# Side-chain edits at the interface of a nanobody and a DUF2141 domain-containing protein

The starting design is a 116-residue nanobody that meets its target, a DUF2141 domain-containing protein from Alteromonadales, with all three complementarity-determining regions (CDRs) and part of its framework. All structures and effects described here are a model's predictions, plausible but unverified by experiment.

Target sequence: MKRMTLLTTLSLAFASNIALANSVTFTIEQVKNDKGTILAQLFKGATNYKAGKAVSAQQVKAKQGSISITFNNLEPGEYAIRYFHDENNNGKLETNMFGMPTEGYGYSNNAKGNFGPADYNDMKFTVSTTPITTQSTVSY

Starting design: EVQLVESGGGLVQAGGSLRLSCAASGSIPSDNLMGWYRQAPGKQRVVVASIDTEGRTAYSNSVKGRFTISRDNAKNTVYLQMNSLKPEDTAVYYCWLKDNWAEFYWGQGTQVTVSS

Here is the predicted structure of the unmutated complex.
């Protein structure tokens, strides 16, 4: 009876530490057309967001309707996403002469700015031990 | 990150002039848009003028012919020459810069007061 208890304890000690490479799938809805690309940046934490220091960025071909972007290999923590629909592939969000966007853009959690960046606290979402899906509806 | 510092505000009699300056520093993209918005007491922030790095300008109808925006690209500085000032020009004037994203960077603002 004592010998079987020792074997069970040894077997459990080996099974630790599968590194979780977590992901977020970010779905952008109501994309107007399939011209150009969607540029998206992922930020970890408010400090990096304010500094413009993305931990990941993606450029994907635009599709009218719904498009999904997956960010992989994420450490647990708080994140935020900003994106725009770069219809002419010039790498910048088109605006009128007063700086108002003329192309689609958005933020995680459908956050909105008022003549400035959206507030990180309205954008943020948590990556933990399971993959997550979140969405945004693009503003044109 | 971009920082904007305005100067040149103050008190002036109607019909007078002021020149505002705004210096940008930090990670400024070479192709940017700069300008001025203003906020009168109890009102929303509204557009005044803008200028791009190629020197193309735009003005709100309320300031056309009276205000002139200019810039010095080497200094990342924008100027607003404000002539023929009226009491309705009284506001906090905010400098702004726009990079390749949707966000505006804002200065702290400078008070302009036009007395009759």
């Amino acid at each position: 009876m004592k010998r079987m208890t020792l074997l069970t304890t040894l077997s459990l000690a080996f099974a630790s530490n599968i590194a979780l490479a977590n992901s977020v799938t970010f779905t952008i809805e109501q994309v107007k057309n399939d011209k150009g690309t969607i540029l998206a940046q992922l930020f970890k934490g408010a400090t990096n967001y304010k500094a413009g220091k993305a931990v990941s960025a993606q450029q994907v071909k635009a599709k009218q309707g719904s498009i999904s972007i997956t960010f992989n290999n994420l450490e647990p923590g708080e994140y935020a996403i900003r994106y725009f629909h770069d219809e002419n592939n010039n790498g910048k969000l088109e605006t009128n002469m007063f700086g108002m966007p003329t192309e689609g853009y958005g933020y995680s959690n459908n956050a909105k700015g008022n003549f400035g960046p959206a507030d990180y606290n309205d954008m943020k979402f948590t990556v933990s031990t399971t993959p997550i899906t979140t969405q945004s509806t693009v503003s044109y | 990150e971009v920082q904007l510092v305005e100067s040149g505000g103050g008190l002036v009699q109607a019909g007078g002039s002021l020149r505002l300056s705004c210096a940008a520093s930090g990670s400024i993209p070479s192709d940017n848009l700069m300008g001025w918005y203003r906020q009168a007491p109890g009102k929303q922030r509204v557009v005044v003028a803008s200028i791009d790095t190629e020197g193309r300008t735009a003005y709100s109808n309320s300031v056309k012919g009276r205000f002139t925006i200019s810039r010095d690209n080497a200094k990342n500085t924008v100027y607003l020459q404000m002539n023929s000032l009226k009491p309705e020009d009284t506001a906090v004037y905010y400098c702004w810069l726009k990079d390749n994203w949707a966000e505006f960077y804002w200065g702290q603002g400078t008070q302009v007061t036009v007395s009759s």

Numbering is sequential along each chain and follows no antibody scheme. The binder's CDR3 sets Trp101 against the target's strands and runs along the target loop from Lys92 to Met100. Binder Leu33, Val47, Ser50, Ala58 and Trp96 gather around that loop's Met97 and Phe98, while binder Asp31 forms a salt bridge with its Lys92. Each mutant is compared with the template, the best design up to that point.

## Leu33→Ile + Phe104→Tyr

In our computational screen, this pair is predicted to weaken binding greatly. In the template, Leu33 touches target Met97, and Phe104 lies against target Gly99, Met100 and Phe115. The mutant cannot be placed reliably. Altered branching or a hydroxyl in a nonpolar patch could each be responsible.

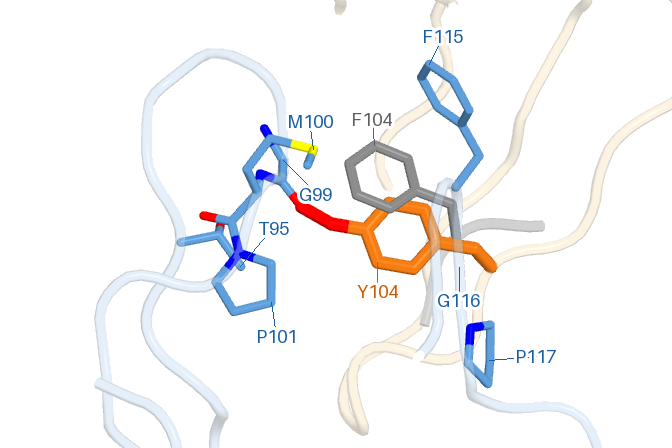
Phe104→Tyr, with the old side chain in gray, the new in orange, and target residues including Gly99, Met100 and Phe115 in blue. Here and below, any dashes link polar atoms that lie close in one sampled model; a bond that most other predictions lack is treated as absent in the text.

## Ala58→Ile

Per the calculations, Ala58→Ile appears to compromise binding severely. The CDR2 alanine rests against target Met97 and Phe98, and no dependable complex emerges with isoleucine. A space that fits a methyl group probably cannot take a branched chain.

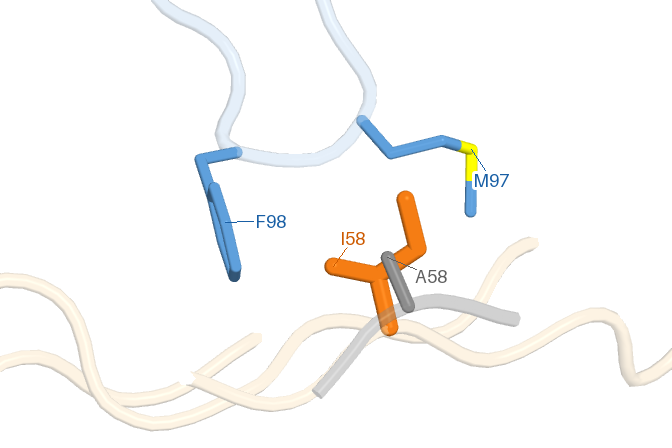
Ala58→Ile beside target Met97 and Phe98.

## Asn100→Val

Modeling suggests that Asn100→Val greatly loosens binding relative to the template. This CDR3 asparagine contacts target Lys92 and shares a backbone hydrogen bond with target Leu93. With valine the docking becomes uncertain, perhaps because a nonpolar, β-branched residue suits neither the lysine nor the backbone pairing.

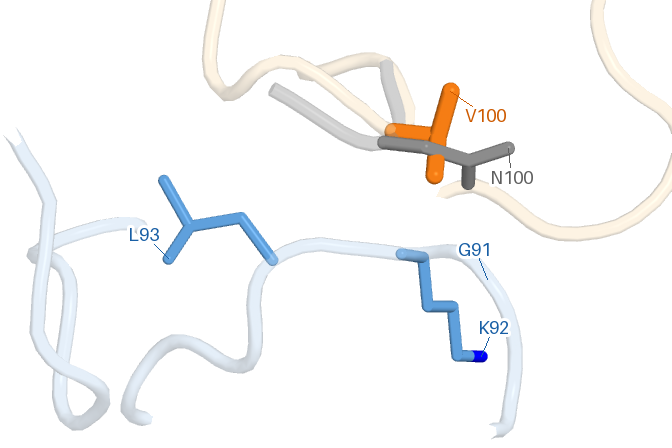
Asn100→Val with target Gly91, Lys92 and Leu93.

## Trp96→Gln

When it comes to Trp96→Gln, predicted binding gets much worse. The CDR3 tryptophan covers target Phe98 and Gly99, and the mutant finds no convincing fit. A smaller, polar amide presumably cannot replace that broad aromatic face.

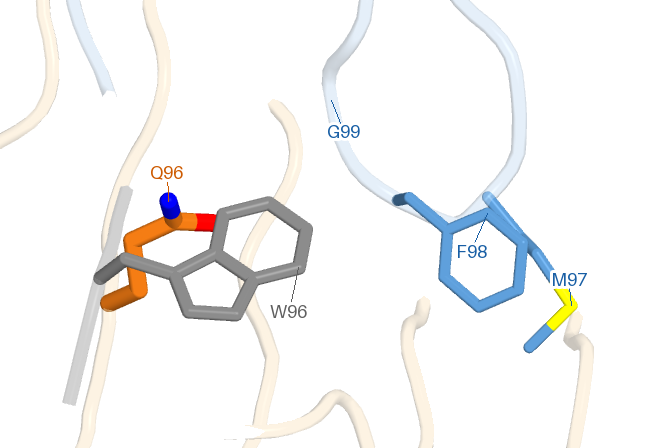
Trp96→Gln near target Met97, Phe98 and Gly99.

## Glu103→Gln + Phe104→Trp

For this CDR3 pair, the model expects binding to rise. Trp104 keeps the phenylalanine's contacts with target Gly99, Met100 and Phe115, extends to Gly116 and Pro117, and hydrogen-bonds to the Gly99 backbone. Gln103 still touches target Pro117, but trades the salt bridge with Arg82 for a hydrogen bond and gives up Tyr107. Binder Trp106 also loses its hydrogen bond to the target Phe115 backbone.

The larger ring and its NH donor plausibly outweigh these losses, although neither edit is tested alone. Both enter the template.

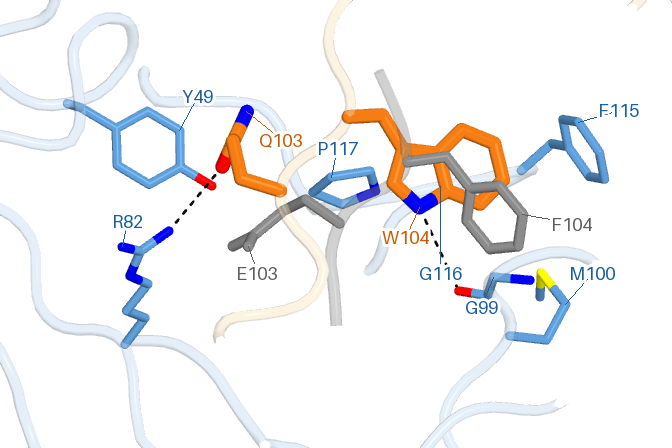
Glu103→Gln + Phe104→Trp among target Arg82, Gly99, Met100, Phe115 and Pro117.

## Ala102→Val

Ala102→Val is evaluated for its effect on binding, and the prediction is strongly unfavorable. In the current template, this CDR3 alanine sits against target Leu93. Valine leaves the complex poorly defined, which suggests too little room for its extra methyl groups.

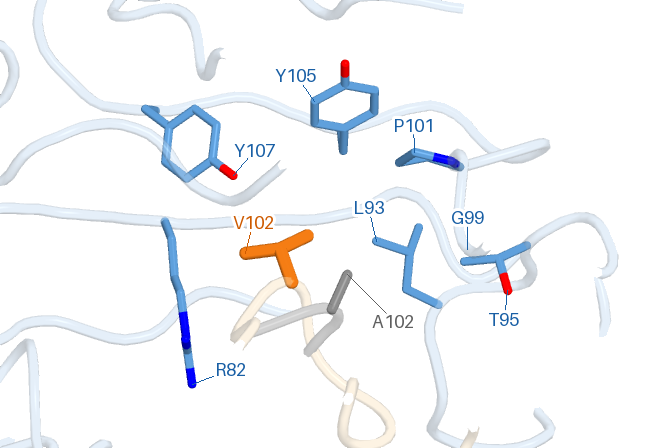
Ala102→Val with target Arg82, Leu93, Tyr105 and Tyr107.

## Asn100→Glu + Trp104→Tyr

Our screen predicts that these edits weaken binding sharply. The template relies here on Asn100 beside target Lys92 and Leu93, and on Trp104 bridging the target's Gly99 and Phe115 loops. No trustworthy arrangement is found for the mutant. Tyrosine may fail to reproduce the indole's reach and hydrogen bond, but the longer glutamate could also contribute.

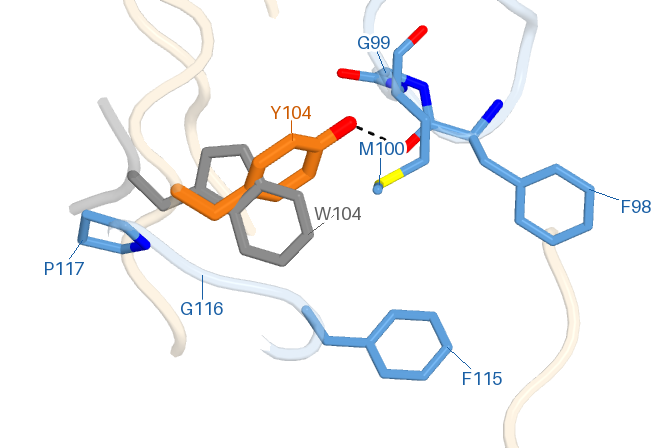
Trp104→Tyr facing target Gly99, Met100, Phe115 and Pro117.

## Lys98→His + Trp101→Gln

By the calculations, this CDR3 pair appears to compromise binding badly. Lys98 contacts target Thr95 and Gly99, while Trp101 spans target Leu39 to Gln41 and Arg82 to Phe84. The mutant's position is unresolved. Losing the large ring is a likely cause, though the histidine's share is unknown.

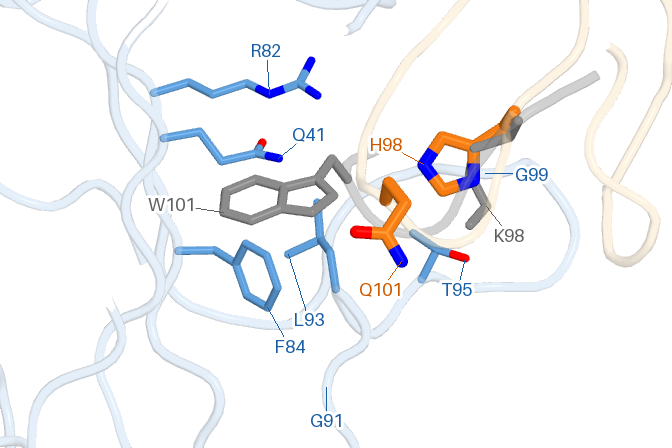
Lys98→His + Trp101→Gln with target Gln41, Arg82, Phe84, Thr95 and Gly99.

## Asn100→Asp

The modeled complex suggests that Asn100→Asp tightens binding. The contact with target Lys92 and the backbone bond to Leu93 both persist, so contacts alone do not explain the gain. Aspartate keeps asparagine's shape and adds a negative charge that may attract the lysine, although no salt bridge between them is seen. The edit is carried forward.

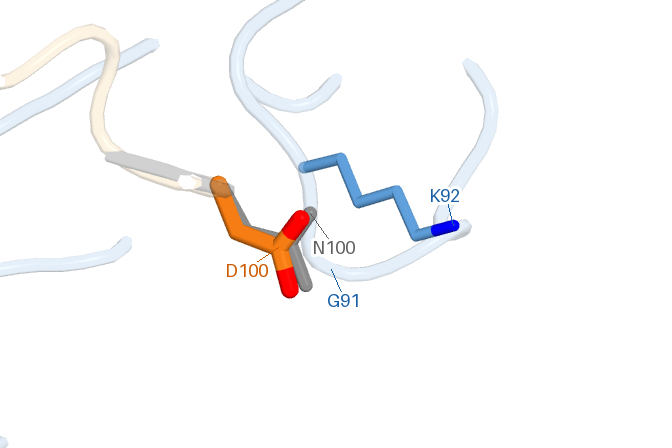
Asn100→Asp beside target Gly91 and Lys92.

## Asp52→Thr

With Asp52→Thr, computed binding gets worse. The CDR2 aspartate only grazes target Met97, whereas threonine settles against it, as does binder Ser50. These added contacts leave the decline unexplained and show that more contact need not mean a better design.

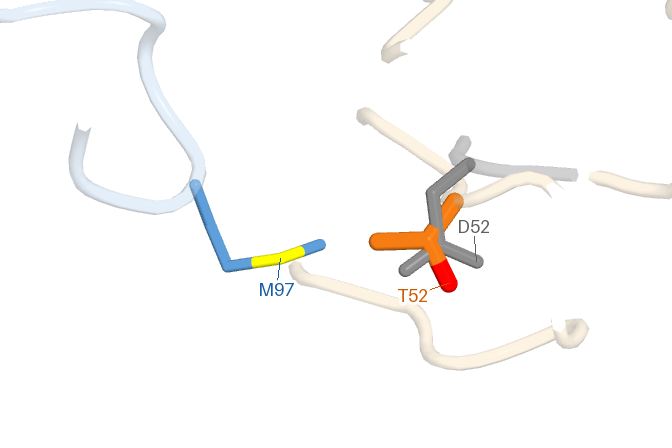
Asp52→Thr next to target Met97.

## Asp100→Gln

For Asp100→Gln, the model expects binding to fall steeply. The template's pairing with target Lys92 and Leu93 gives way to an uncertain complex. Glutamine is both neutral and longer than aspartate, and either difference could matter beside the lysine.

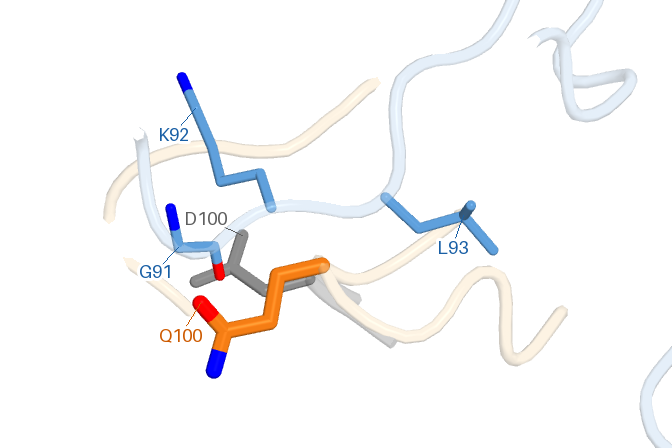
Asp100→Gln with target Gly91, Lys92 and Leu93.

## Ser50→Phe

The computed verdict on Ser50→Phe is strongly unfavorable for binding. The CDR2 serine hydrogen-bonds to the backbone of target Met97, and the mutant does not dock convincingly. Phenylalanine cannot make that side-chain bond and probably crowds the target loop.

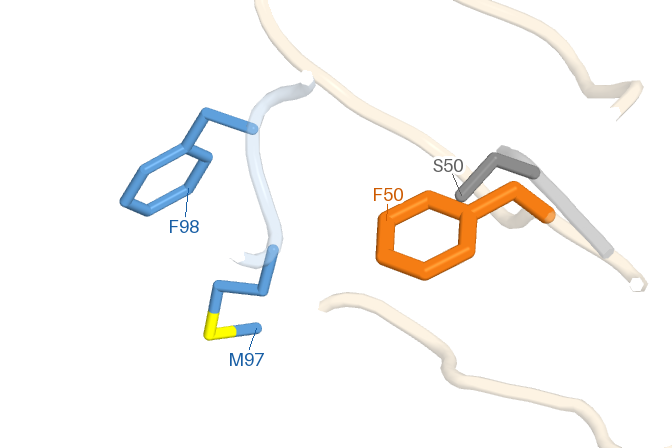
Ser50→Phe near target Met97 and Phe98.

## Leu33→Pro + Asp100→Tyr

In the screen, this combination is predicted to weaken binding greatly. It replaces the CDR1 leucine touching target Met97 and the aspartate beside target Lys92, and yields no reliable structure of the complex. Proline may distort CDR1, and tyrosine swaps charge for bulk, but their effects cannot be separated.

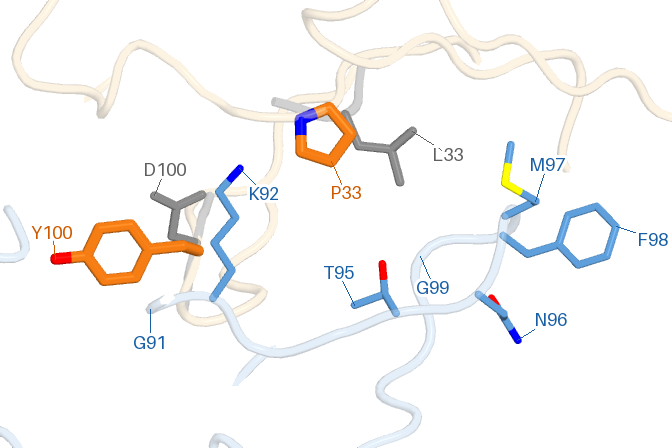
Leu33→Pro + Asp100→Tyr with target Lys92, Met97 and Phe98.

## Asp100→Glu

According to the model, Asp100→Glu appears to compromise binding. Glutamate retains the contact with target Lys92 and the backbone bond to Leu93, so its extra length may simply position the charge less well. The loss is milder than with the similarly sized glutamine, suggesting that negative charge and a short side chain both help.

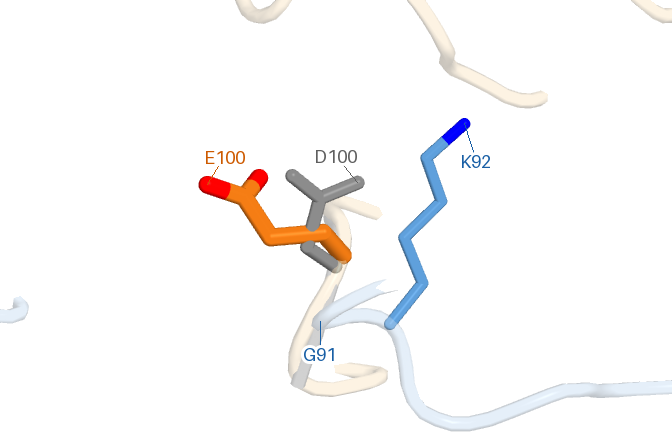
Asp100→Glu beside target Gly91 and Lys92.

## Trp101→Leu

The modeled complex suggests that Trp101→Leu greatly loosens binding. Of the tryptophan's wide footprint on the target strands, leucine keeps only Phe84. Binder Trp96, Ala102 and Gln103 also lose contact with target Gly99, Leu93 and Pro117, respectively. New hydrogen bonds, from Ala102 to target Arg82 and from Gln103 to the target Lys50 backbone, do not compensate. The site seems to need a broad ring as well as hydrophobicity.

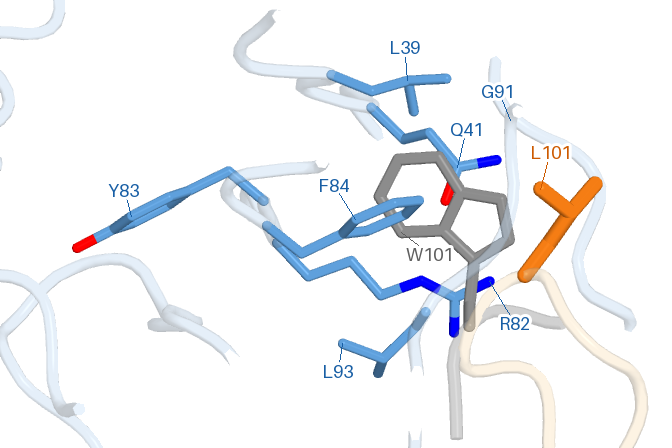
Trp101→Leu against target Leu39, Gln41, Arg82, Tyr83 and Phe84.

## Lys98→Gln + Trp104→Ser

As for this pair, predicted binding gets worse. Where lysine merely touches target Thr95 and Gly99, Gln98 hydrogen-bonds to both. Ser104, however, makes no lasting contact in place of the tryptophan's, and binder Tyr37 loses target Phe115. The missing aromatic surface probably dominates, though the edits are not isolated.

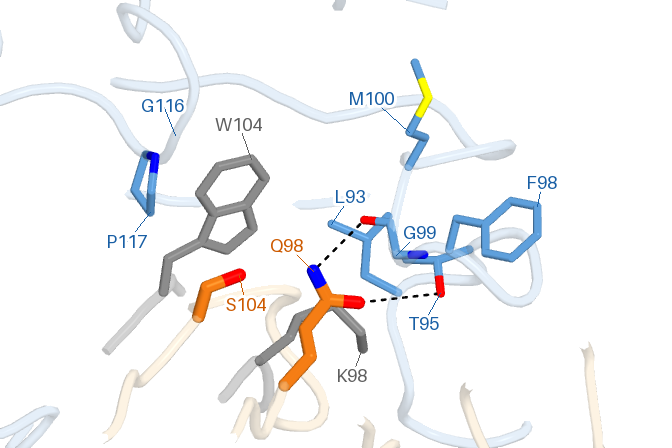
Lys98→Gln + Trp104→Ser with target Thr95, Gly99, Met100 and Pro117.

## Lys98→Ala

For Lys98→Ala, the model expects binding to rise. Lysine lies against target Thr95 and Gly99, whereas alanine only brushes Gly99, so direct contacts do not account for the improvement. Removing a long, charged chain may ease crowding or avoid the cost of burying its charge. The edit joins the template.

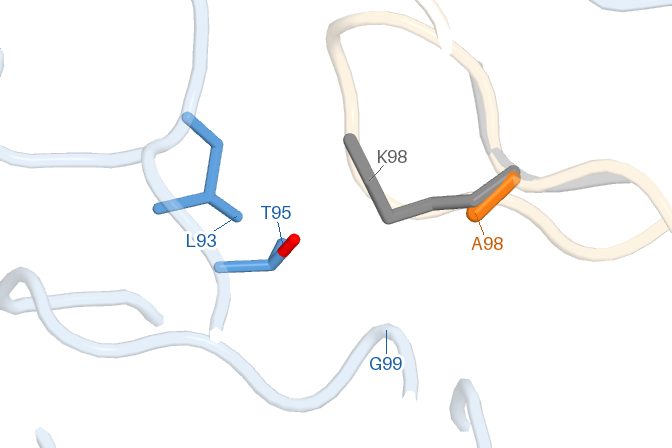
Lys98→Ala near target Leu93, Thr95 and Gly99.

## Lys98→Ala + Asn100→Asp + Glu103→Gln + Phe104→Trp

The best design overall carries these four CDR3 edits. It is predicted to bind far better than the starting design, and its interface is modeled with confidence.

Final design: EVQLVESGGGLVQAGGSLRLSCAASGSIPSDNLMGWYRQAPGKQRVVVASIDTEGRTAYSNSVKGRFTISRDNAKNTVYLQMNSLKPEDTAVYYCWLADDWAQWYWGQGTQVTVSS

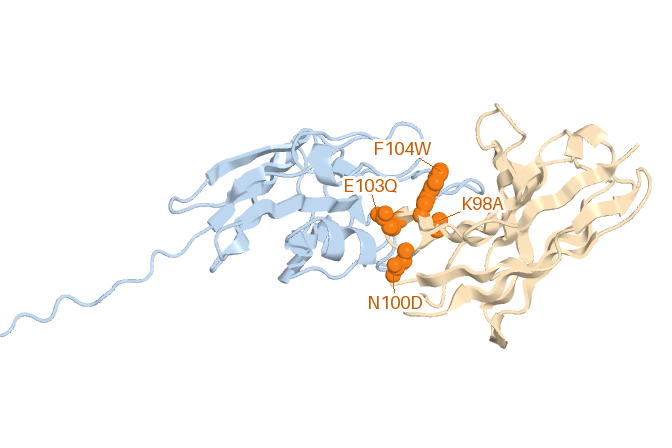
The final complex, with the target in pale blue, the binder in pale orange and side chains that differ from the start as orange spheres.

## What the predictions favor against this target

The predictions favor three tryptophans in the binder's CDR3: Trp101 across the target strands, Trp96 on target Phe98 and Gly99, and Trp104 between the target's Gly99 and Phe115 loops. Every mutant that replaces one of them fares worse. Binder position 100 does best with a short acidic side chain beside target Lys92, which also pairs with binder Asp31. Alanine is preferred to lysine at binder position 98. Alongside Trp104, position 103 accepts a neutral glutamine, which in the final model hydrogen-bonds to target Tyr49 and Arg82.

Around target Met97 and Phe98, the favored binder keeps nonpolar Leu33 and Val47, the hydrogen-bonding Ser50, and aspartate over threonine at position 52. The predictions argue against added bulk at binder Ser50, Ala58 and Ala102, against longer or nonpolar residues at position 100, and against trading a broad aromatic contact for extra hydrogen bonds.